# Designing a minibinder for an AcrR-family regulator

The target is an AcrR-family DNA-binding transcriptional regulator from Allokutzneria, or possibly one domain of it.

Target sequence: MTTEPGLRERKKKRTRTALVRAAIALFTEQGYEQTTVAQIAAAADVSTRTFFDHFPTKEDVLFMHATERTELVKHMIESCDGSETPGELLVRVLKENLLTTVWNQDIVSGAVTLRLKLIKTVPAIQAFALQRLLEVEEQLTDALCAAYPDRLTRYEAAVMVGSTIGGILGALRLTVLDHDDPEKVRESLLQAIDVTSRGLRHFDTAASVPLS

Starting binder: MSRGSRLTPEERERGLAFVRELRDLIKEYGKPAGDLEVYRIQLKIDFDVDEDEIEELREEDPELFEELEELYERR

Predicted complex (target, then binder):
Amino acid sequence: MTTEPGLRERKKKRTRTALVRAAIALFTEQGYEQTTVAQIAAAADVSTRTFFDHFPTKEDVLFMHATERTELVKHMIESCDGSETPGELLVRVLKENLLTTVWNQDIVSGAVTLRLKLIKTVPAIQAFALQRLLEVEEQLTDALCAAYPDRLTRYEAAVMVGSTIGGILGALRLTVLDHDDPEKVRESLLQAIDVTSRGLRHFDTAASVPLS
Amino acid sequence: MSRGSRLTPEERERGLAFVRELRDLIKEYGKPAGDLEVYRIQLKIDFDVDEDEIEELREEDPELFEELEELYERR
């Protein structure tokens, strides 16, 4: 009862980070399929019960902070002041988040590269990632639509979100494993956002397009 | 008062570099996406830092953080 809540949260966060770093190191050194939760927990100097306190499955380690990242992006969209078009807001939100995802060479770029490689080569990871992607797209579509209730139909918001995320994923798949430095990966992703943003401007000036 | 540093020199340098990049990006667009809480959440997610560690970064370069926060306040 005398433990401060802040101390507990800091310890929990450090343990989570240690587990992710251990998992990434083991997945890289010996392979995803060959790495057990027990090995990850031992490498992070914690019990397997502690692992499951942080991650429901081994797969969830690869997607640490995915929920928090989605909530951040939703918050950024929901807190807009209405002075931007939907396309302008989406581009700015994604560019700001892109900086943090690929700029940290020690943690983020290694985790992104490994995640993309495993999505391509391990069917269970591919299925997991696809299910999460569909959930994220629906959540962001809802947020964008709610932020612009008089400007966008849900269909239009879905097309904007899906096309932009698809462009980013396309750029990631083509630049991963090319031995490019993180700055080249960052530039490629920013270019993908710029390319897709030209299509998004359709929704800035036109009324809703009826489906036929 | 004086707790030891919780960040390594490398972690501090990377955290401050991120804050500089975010400031420069916001200046490019003229305003940030979202409100003042956004940059703090981004630091927590991407550098796995807590509120005390964010304050450690602020104490290392208070002018940088003040500049960034003013950009969020002007939105």

All structures and binding effects described here are computed predictions, not laboratory measurements.

## 1. Position 26

What does valine in place of Ile26 do in the binder's first helix? It is predicted to be tolerated. Either side chain only grazes target Glu96, so there is probably little to lose. The starting design remains the running best.

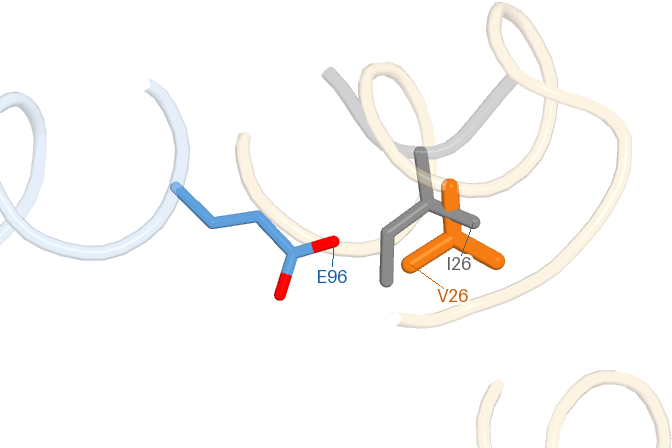
Valine (new, orange) in place of Ile26 (old, gray), with target Glu96 (blue). Only one of the repeated predictions is pictured each time, with dashes for its possible hydrogen bonds; the text follows the consensus of the predictions, so the two can differ.

## 2. Position 42

How does asparagine in place of Gln42 fare in the second helix? The substitution is predicted to be damaging and is dropped. Glutamine rests against target Leu72 and Thr100, whereas the variant cannot be placed reliably. Asparagine keeps the amide but is a carbon shorter, so reach may matter.

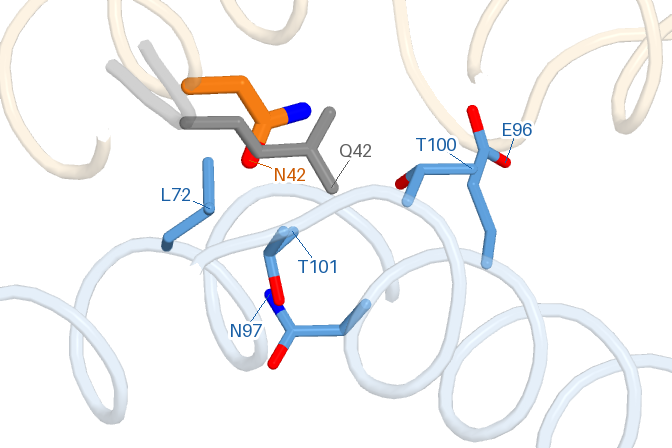
Asparagine in place of Gln42, with target Leu72, Glu96 and Thr100.

## 3. Positions 25 and 31

What about valine in place of Leu25 in the first helix, with phenylalanine in place of Lys31 in the following loop? The pair is predicted to be damaging and is discarded. Position 25 moves from target Glu96 to Trp103. Phenylalanine meets target Leu99 but cannot reproduce lysine's salt bridge to Asp81 or hydrogen bond to Ser83. Either substitution could be responsible.

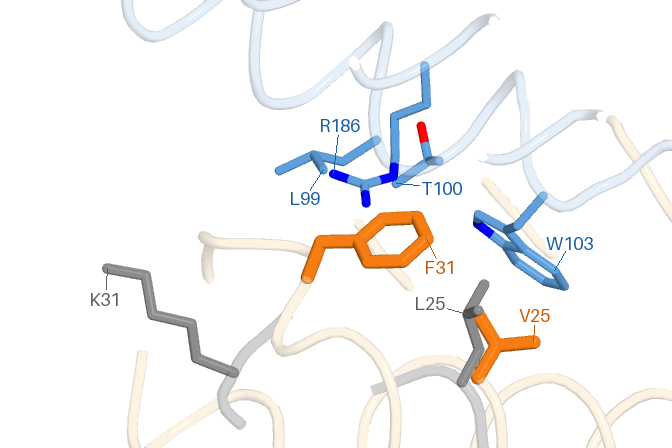
Valine in place of Leu25 and phenylalanine in place of Lys31, overlaid in the new pose with target Leu99 and Trp103.

## 4. Position 11

Does serine in place of Glu11, in the first helix, matter? It is predicted to be tolerated, leaving the running best unchanged. Neither residue holds a lasting contact with the target.

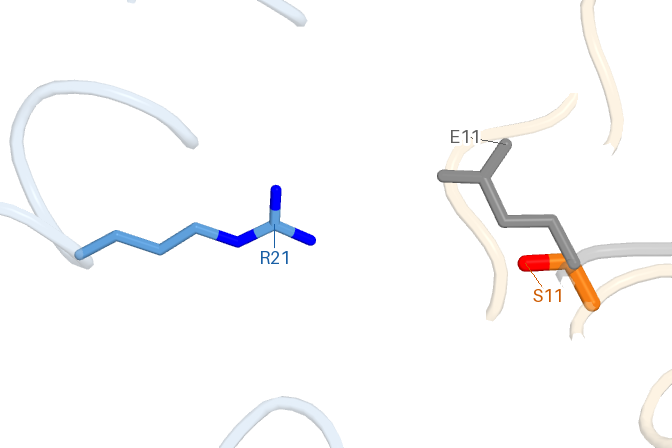
Serine in place of Glu11, with target Arg21.

## 5. Positions 6, 32, 34 and 47

What follows from leucine in place of both Arg6 and Phe47, and alanine in place of both Pro32 and Gly34? The predicted effect is damaging, so none is kept. Leu6 removes a positive charge near target Arg10 and Arg14. However, the loop between the binder's first two helices loses hydrogen bonds to target His75, Ser83 and Arg92. Proline and glycine may help shape that loop.

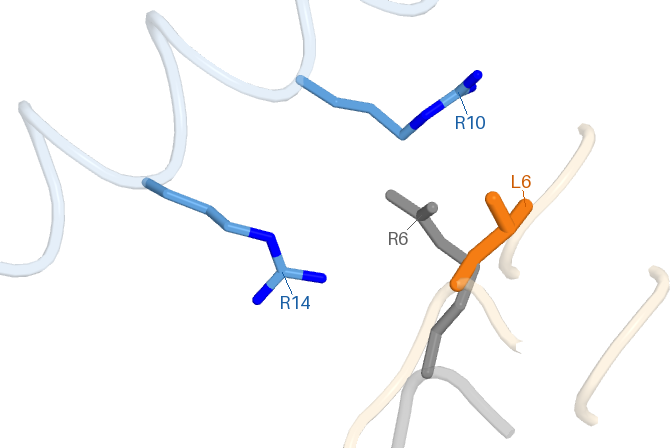
Leucine in place of Arg6, with target Arg10 and Arg14.

## 6. Positions 22, 31, 45 and 49

What happens with valine in place of Leu22, arginine in place of Lys31, tyrosine in place of Ile45 and asparagine in place of Val49? This set is predicted to be severely damaging and is dropped. No dependable pose emerges. Ile45 lies against target His65, Glu68, Arg69 and Leu72, where tyrosine might be too bulky, but the cause is not isolated.

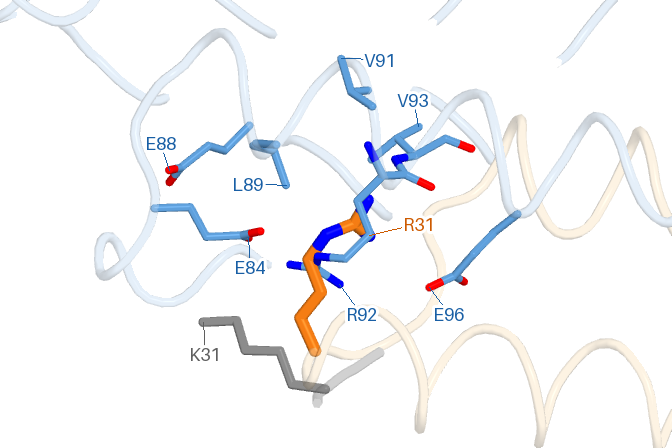
Arginine in place of Lys31, overlaid on the earlier pose with target Glu84 and Arg92.

## 7. Positions 25, 33, 34 and 42

How about glutamine in place of Leu25, valine in place of Ala33, isoleucine in place of Gly34 and tyrosine in place of Gln42? Together they are predicted to be severely damaging, and the running best stands. Ala33 nestles against target Met76, Arg92 and Val93. Branched residues might strain its loop, though the variant's placement is too uncertain to tell.

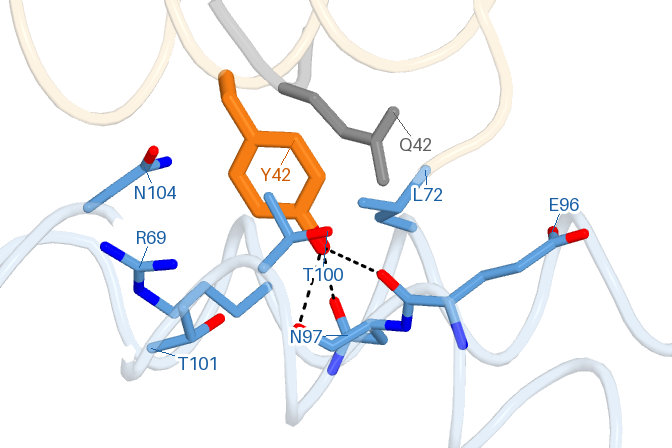
Tyrosine in place of Gln42, with target Leu72, Glu96 and Thr100.

## 8. Position 18

What does serine in place of Phe18 do to the first helix's fit? It is predicted to be damaging, so phenylalanine stays. The ring covers target Thr100, while serine meets Trp103 instead. Losing a broad nonpolar surface is a plausible cost.

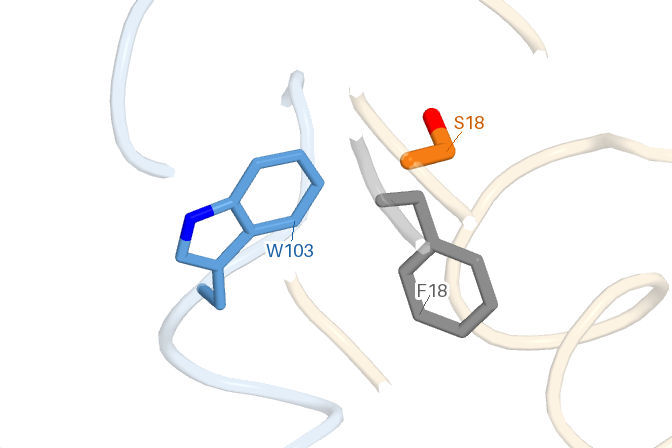
Serine in place of Phe18, overlaid in the new pose with target Trp103.

## 9. Positions 31, 33, 42 and 44

What comes of arginine in place of both Lys31 and Lys44, leucine in place of Ala33 and lysine in place of Gln42? The combination is predicted to be tolerated but is not adopted. Arg31 and Arg44 add salt bridges to target Glu84 and Glu68 respectively, Leu33 reaches target Leu89, and Lys42 bonds to the backbone of target Glu96. Lost backbone hydrogen bonds from binder positions 32 and 33 may offset these gains.

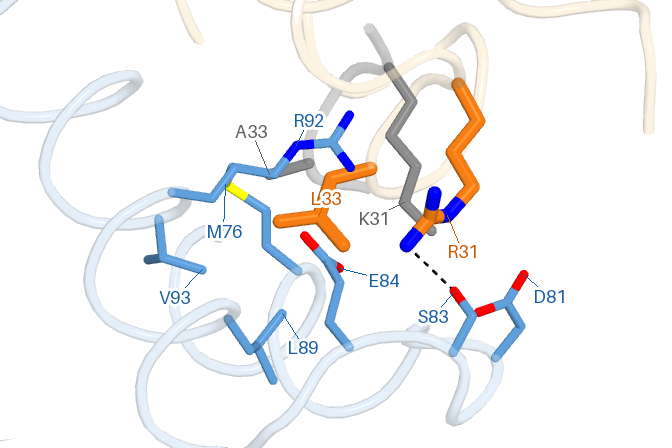
Arginine in place of Lys31 and leucine in place of Ala33, with target Asp81, Glu84 and Leu89.

## 10. Positions 33 and 45

How does the binder respond to phenylalanine in place of both Ala33 and Ile45? The pair is predicted to be damaging and is set aside. The variant has no trustworthy pose. Both original residues already sit against target helices, so either ring could crowd the interface.

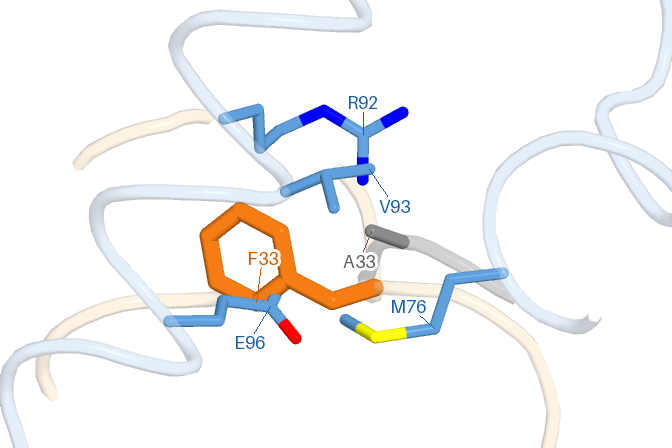
Phenylalanine in place of Ala33, overlaid on the earlier pose with target Met76, Arg92 and Val93.

## 11. Position 46

What about tyrosine in place of Asp46, in the second helix? This substitution is predicted to be advantageous and enters the running best. Aspartate forms a salt bridge with target Arg69 and a hydrogen bond with Thr100. Tyrosine instead lies against target Arg69 and bonds to Thr101. A broad ring with a polar tip seems to suit this patch better than a short acid.

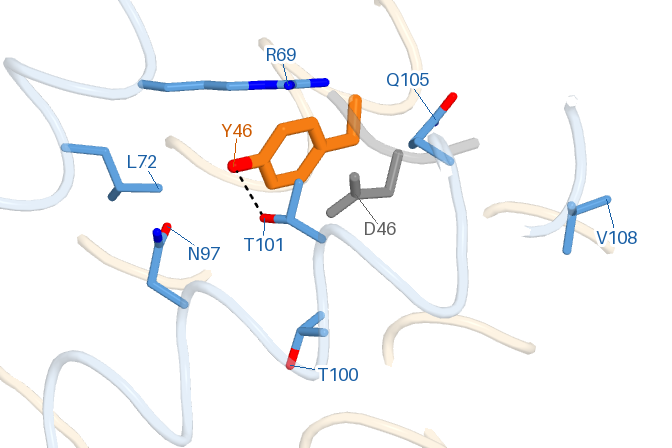
Tyrosine in place of Asp46, with target Arg69, Thr100 and Thr101.

## 12. Positions 25 and 29

What do phenylalanine in place of Leu25 and glutamine in place of Tyr29 do in the first helix? They are predicted to be advantageous, and both carry forward. Leucine touches target Glu96, while phenylalanine spreads across Arg92, Lys95, Glu96 and Leu99, probably using the carbon stems of the charged side chains. Position 29 trades target Lys95 and Leu190 for Arg92. The credit belongs to the pair.

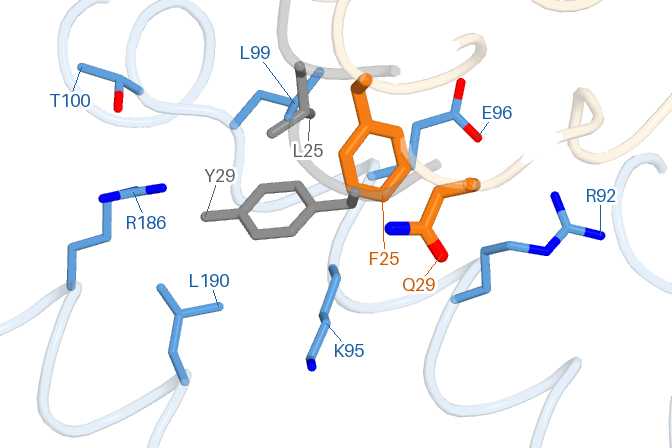
Phenylalanine in place of Leu25 and glutamine in place of Tyr29, with target Arg92, Lys95, Glu96 and Leu99.

## 13. Position 75

Does threonine in place of Arg75, at the binder's C-terminus, make a difference? It is predicted to be severely damaging, so arginine stays. The hydrogen bond to the backbone of target Ser79 disappears, the pose shifts, and binder Glu21 loses its bonds to target Thr100. The long arginine may act as a tether.

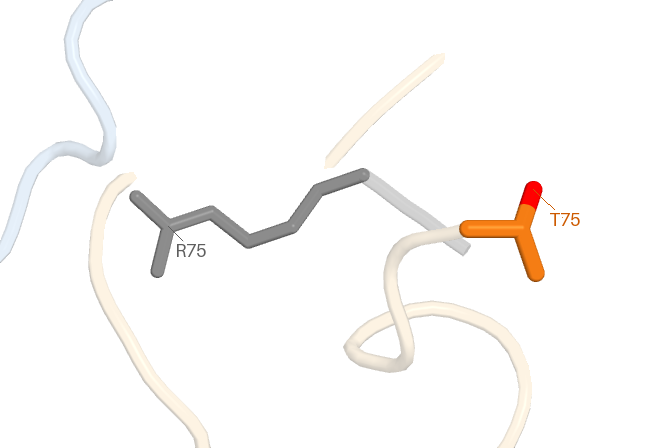
Threonine in place of Arg75, with the old binder overlaid on the new pose.

## 14. Positions 21, 31, 35 and 46

What results from aspartate in place of Glu21, glutamate in place of Lys31, serine in place of Asp35 and lysine in place of Tyr46? Predicted to be severely damaging, this set is discarded. No reliable pose shows why. Charge repulsion is possible, since Glu31 would lie near target Glu84, and Lys46 near target Arg69. The shorter Asp21 might also miss the hydrogen bonds to target Thr100 and Thr101.

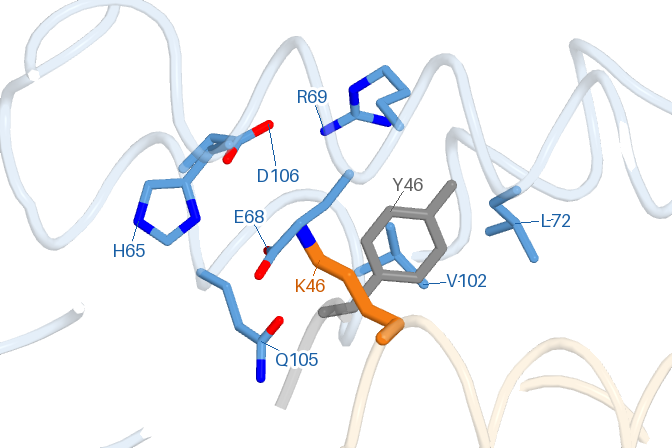
Lysine in place of Tyr46, with target Arg69, Leu72 and Val102.

## 15. Positions 22, 29, 49 and 75

How about valine in place of Leu22, aspartate in place of Gln29, lysine in place of Val49 and proline in place of Arg75? The predicted effect is severely damaging, and none is retained. The pose is unresolved. Proline cannot supply arginine's bond to target Ser79, echoing step 13, and valine may fall short of leucine's contacts with target Glu96 and Leu99.

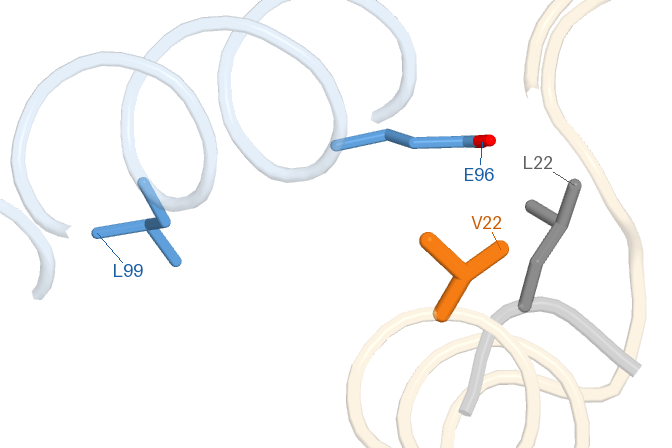
Valine in place of Leu22, with target Glu96 and Leu99.

## 16. Position 25

What changes with tyrosine in place of Phe25? It is predicted to be tolerated, and phenylalanine stays. Tyrosine covers the same surface and adds a hydrogen bond to the backbone of target Arg92 without clear benefit, suggesting that the ring does the work.

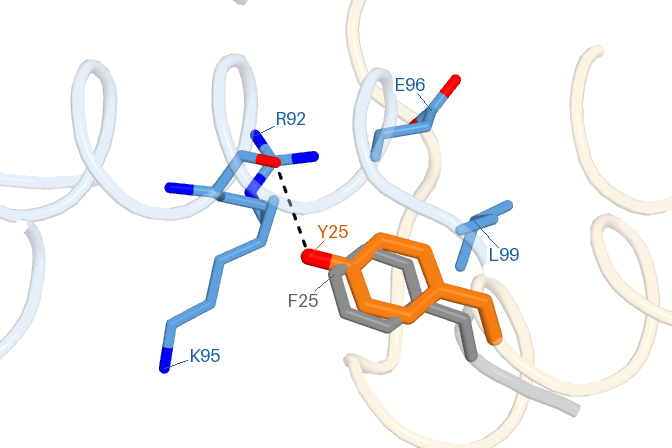
Tyrosine in place of Phe25, with target Arg92, Lys95, Glu96 and Leu99.

## 17. Positions 25, 31, 46 and 49

What happens with leucine in place of both Phe25 and Val49, arginine in place of Lys31 and serine in place of Tyr46? The set is predicted to be damaging and is dropped. Leu25 no longer reaches target Arg92 or Leu99. Ser46 bonds to target Arg69 but gives up tyrosine's contacts with Leu72, Asn97 and Val102. Losing the rings may outweigh the salt bridge Arg31 makes with target Asp81.

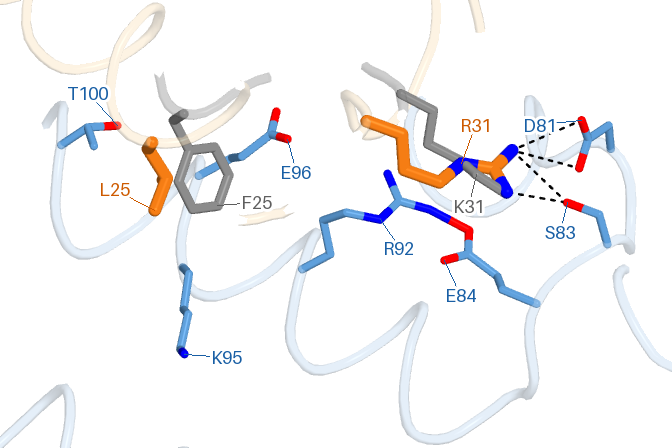
Leucine in place of Phe25 and arginine in place of Lys31, with target Asp81, Arg92 and Glu96.

## 18. Positions 33, 38, 41 and 49

What comes of serine in place of Ala33, threonine in place of Val38, glutamine in place of Ile41 and methionine in place of Val49? Together they are predicted to be advantageous, and all are kept. Where alanine now only skims the target, Ser33 touches target Met76 and hydrogen-bonds to Arg92 and Glu96. In the second helix, Thr38 preserves contact with target Met76, while Gln41 largely releases target Leu72. Met49, in a loop, gains a backbone hydrogen bond with target Lys13. The added polar contacts may explain the gain, but no substitution is isolated.

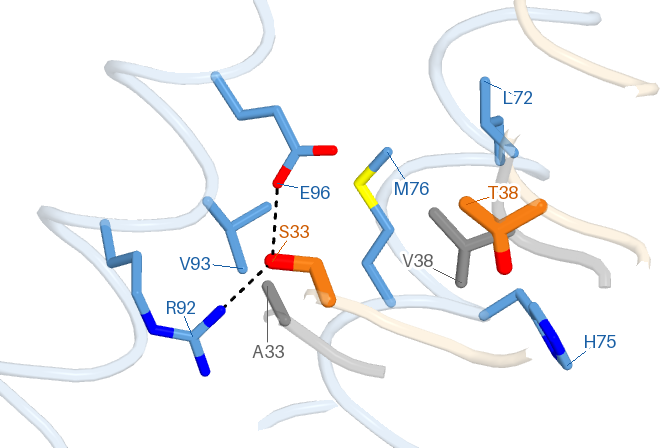
Serine in place of Ala33 and threonine in place of Val38, with target Met76, Arg92 and Glu96.

## What this target wants

The overall best design combines steps 11, 12 and 18. It is predicted to be far better than the start, with a confidently modelled interface.

Final binder: MSRGSRLTPEERERGLAFVRELRDFIKEQGKPSGDLETYRQQLKIYFDMDEDEIEELREEDPELFEELEELYERR

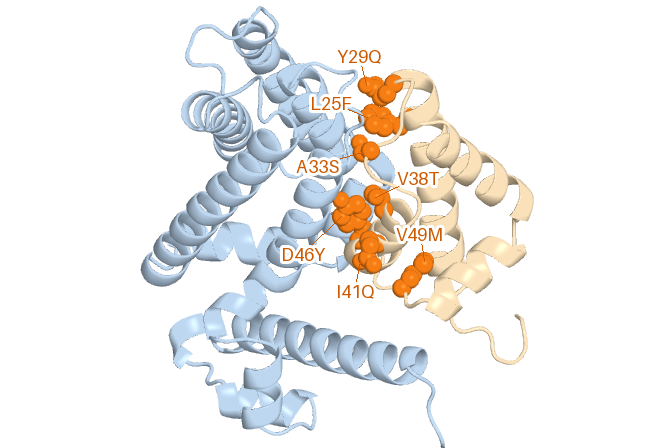
The final complex, with the target pale blue, the binder pale orange and substituted side chains as orange spheres.

The predictions favor aromatic side chains on both contacting helices of the binder: Phe18 against target Thr101 and Val102, phenylalanine or tyrosine at 25 across target Arg92, Lys95, Glu96 and Leu99, and Tyr46 against target Arg69 and Leu72.

They also favor polar side chains with reach: Glu21 for target Thr100 and Thr101, Gln42 for target Glu96, and Arg75 for the backbone of target Ser79. In the binder's loop, the best models place a positive residue at 31 near target Asp81 and a small hydrogen-bonding serine at 33, though that evidence comes from combined substitutions.

The clearest predicted hazards are shorter side chains at binder positions 18, 42 and especially 75. More tentatively, the predictions argue against rings at 33 or 45, replacing Pro32 or Gly34, and removing the positive charge at 31.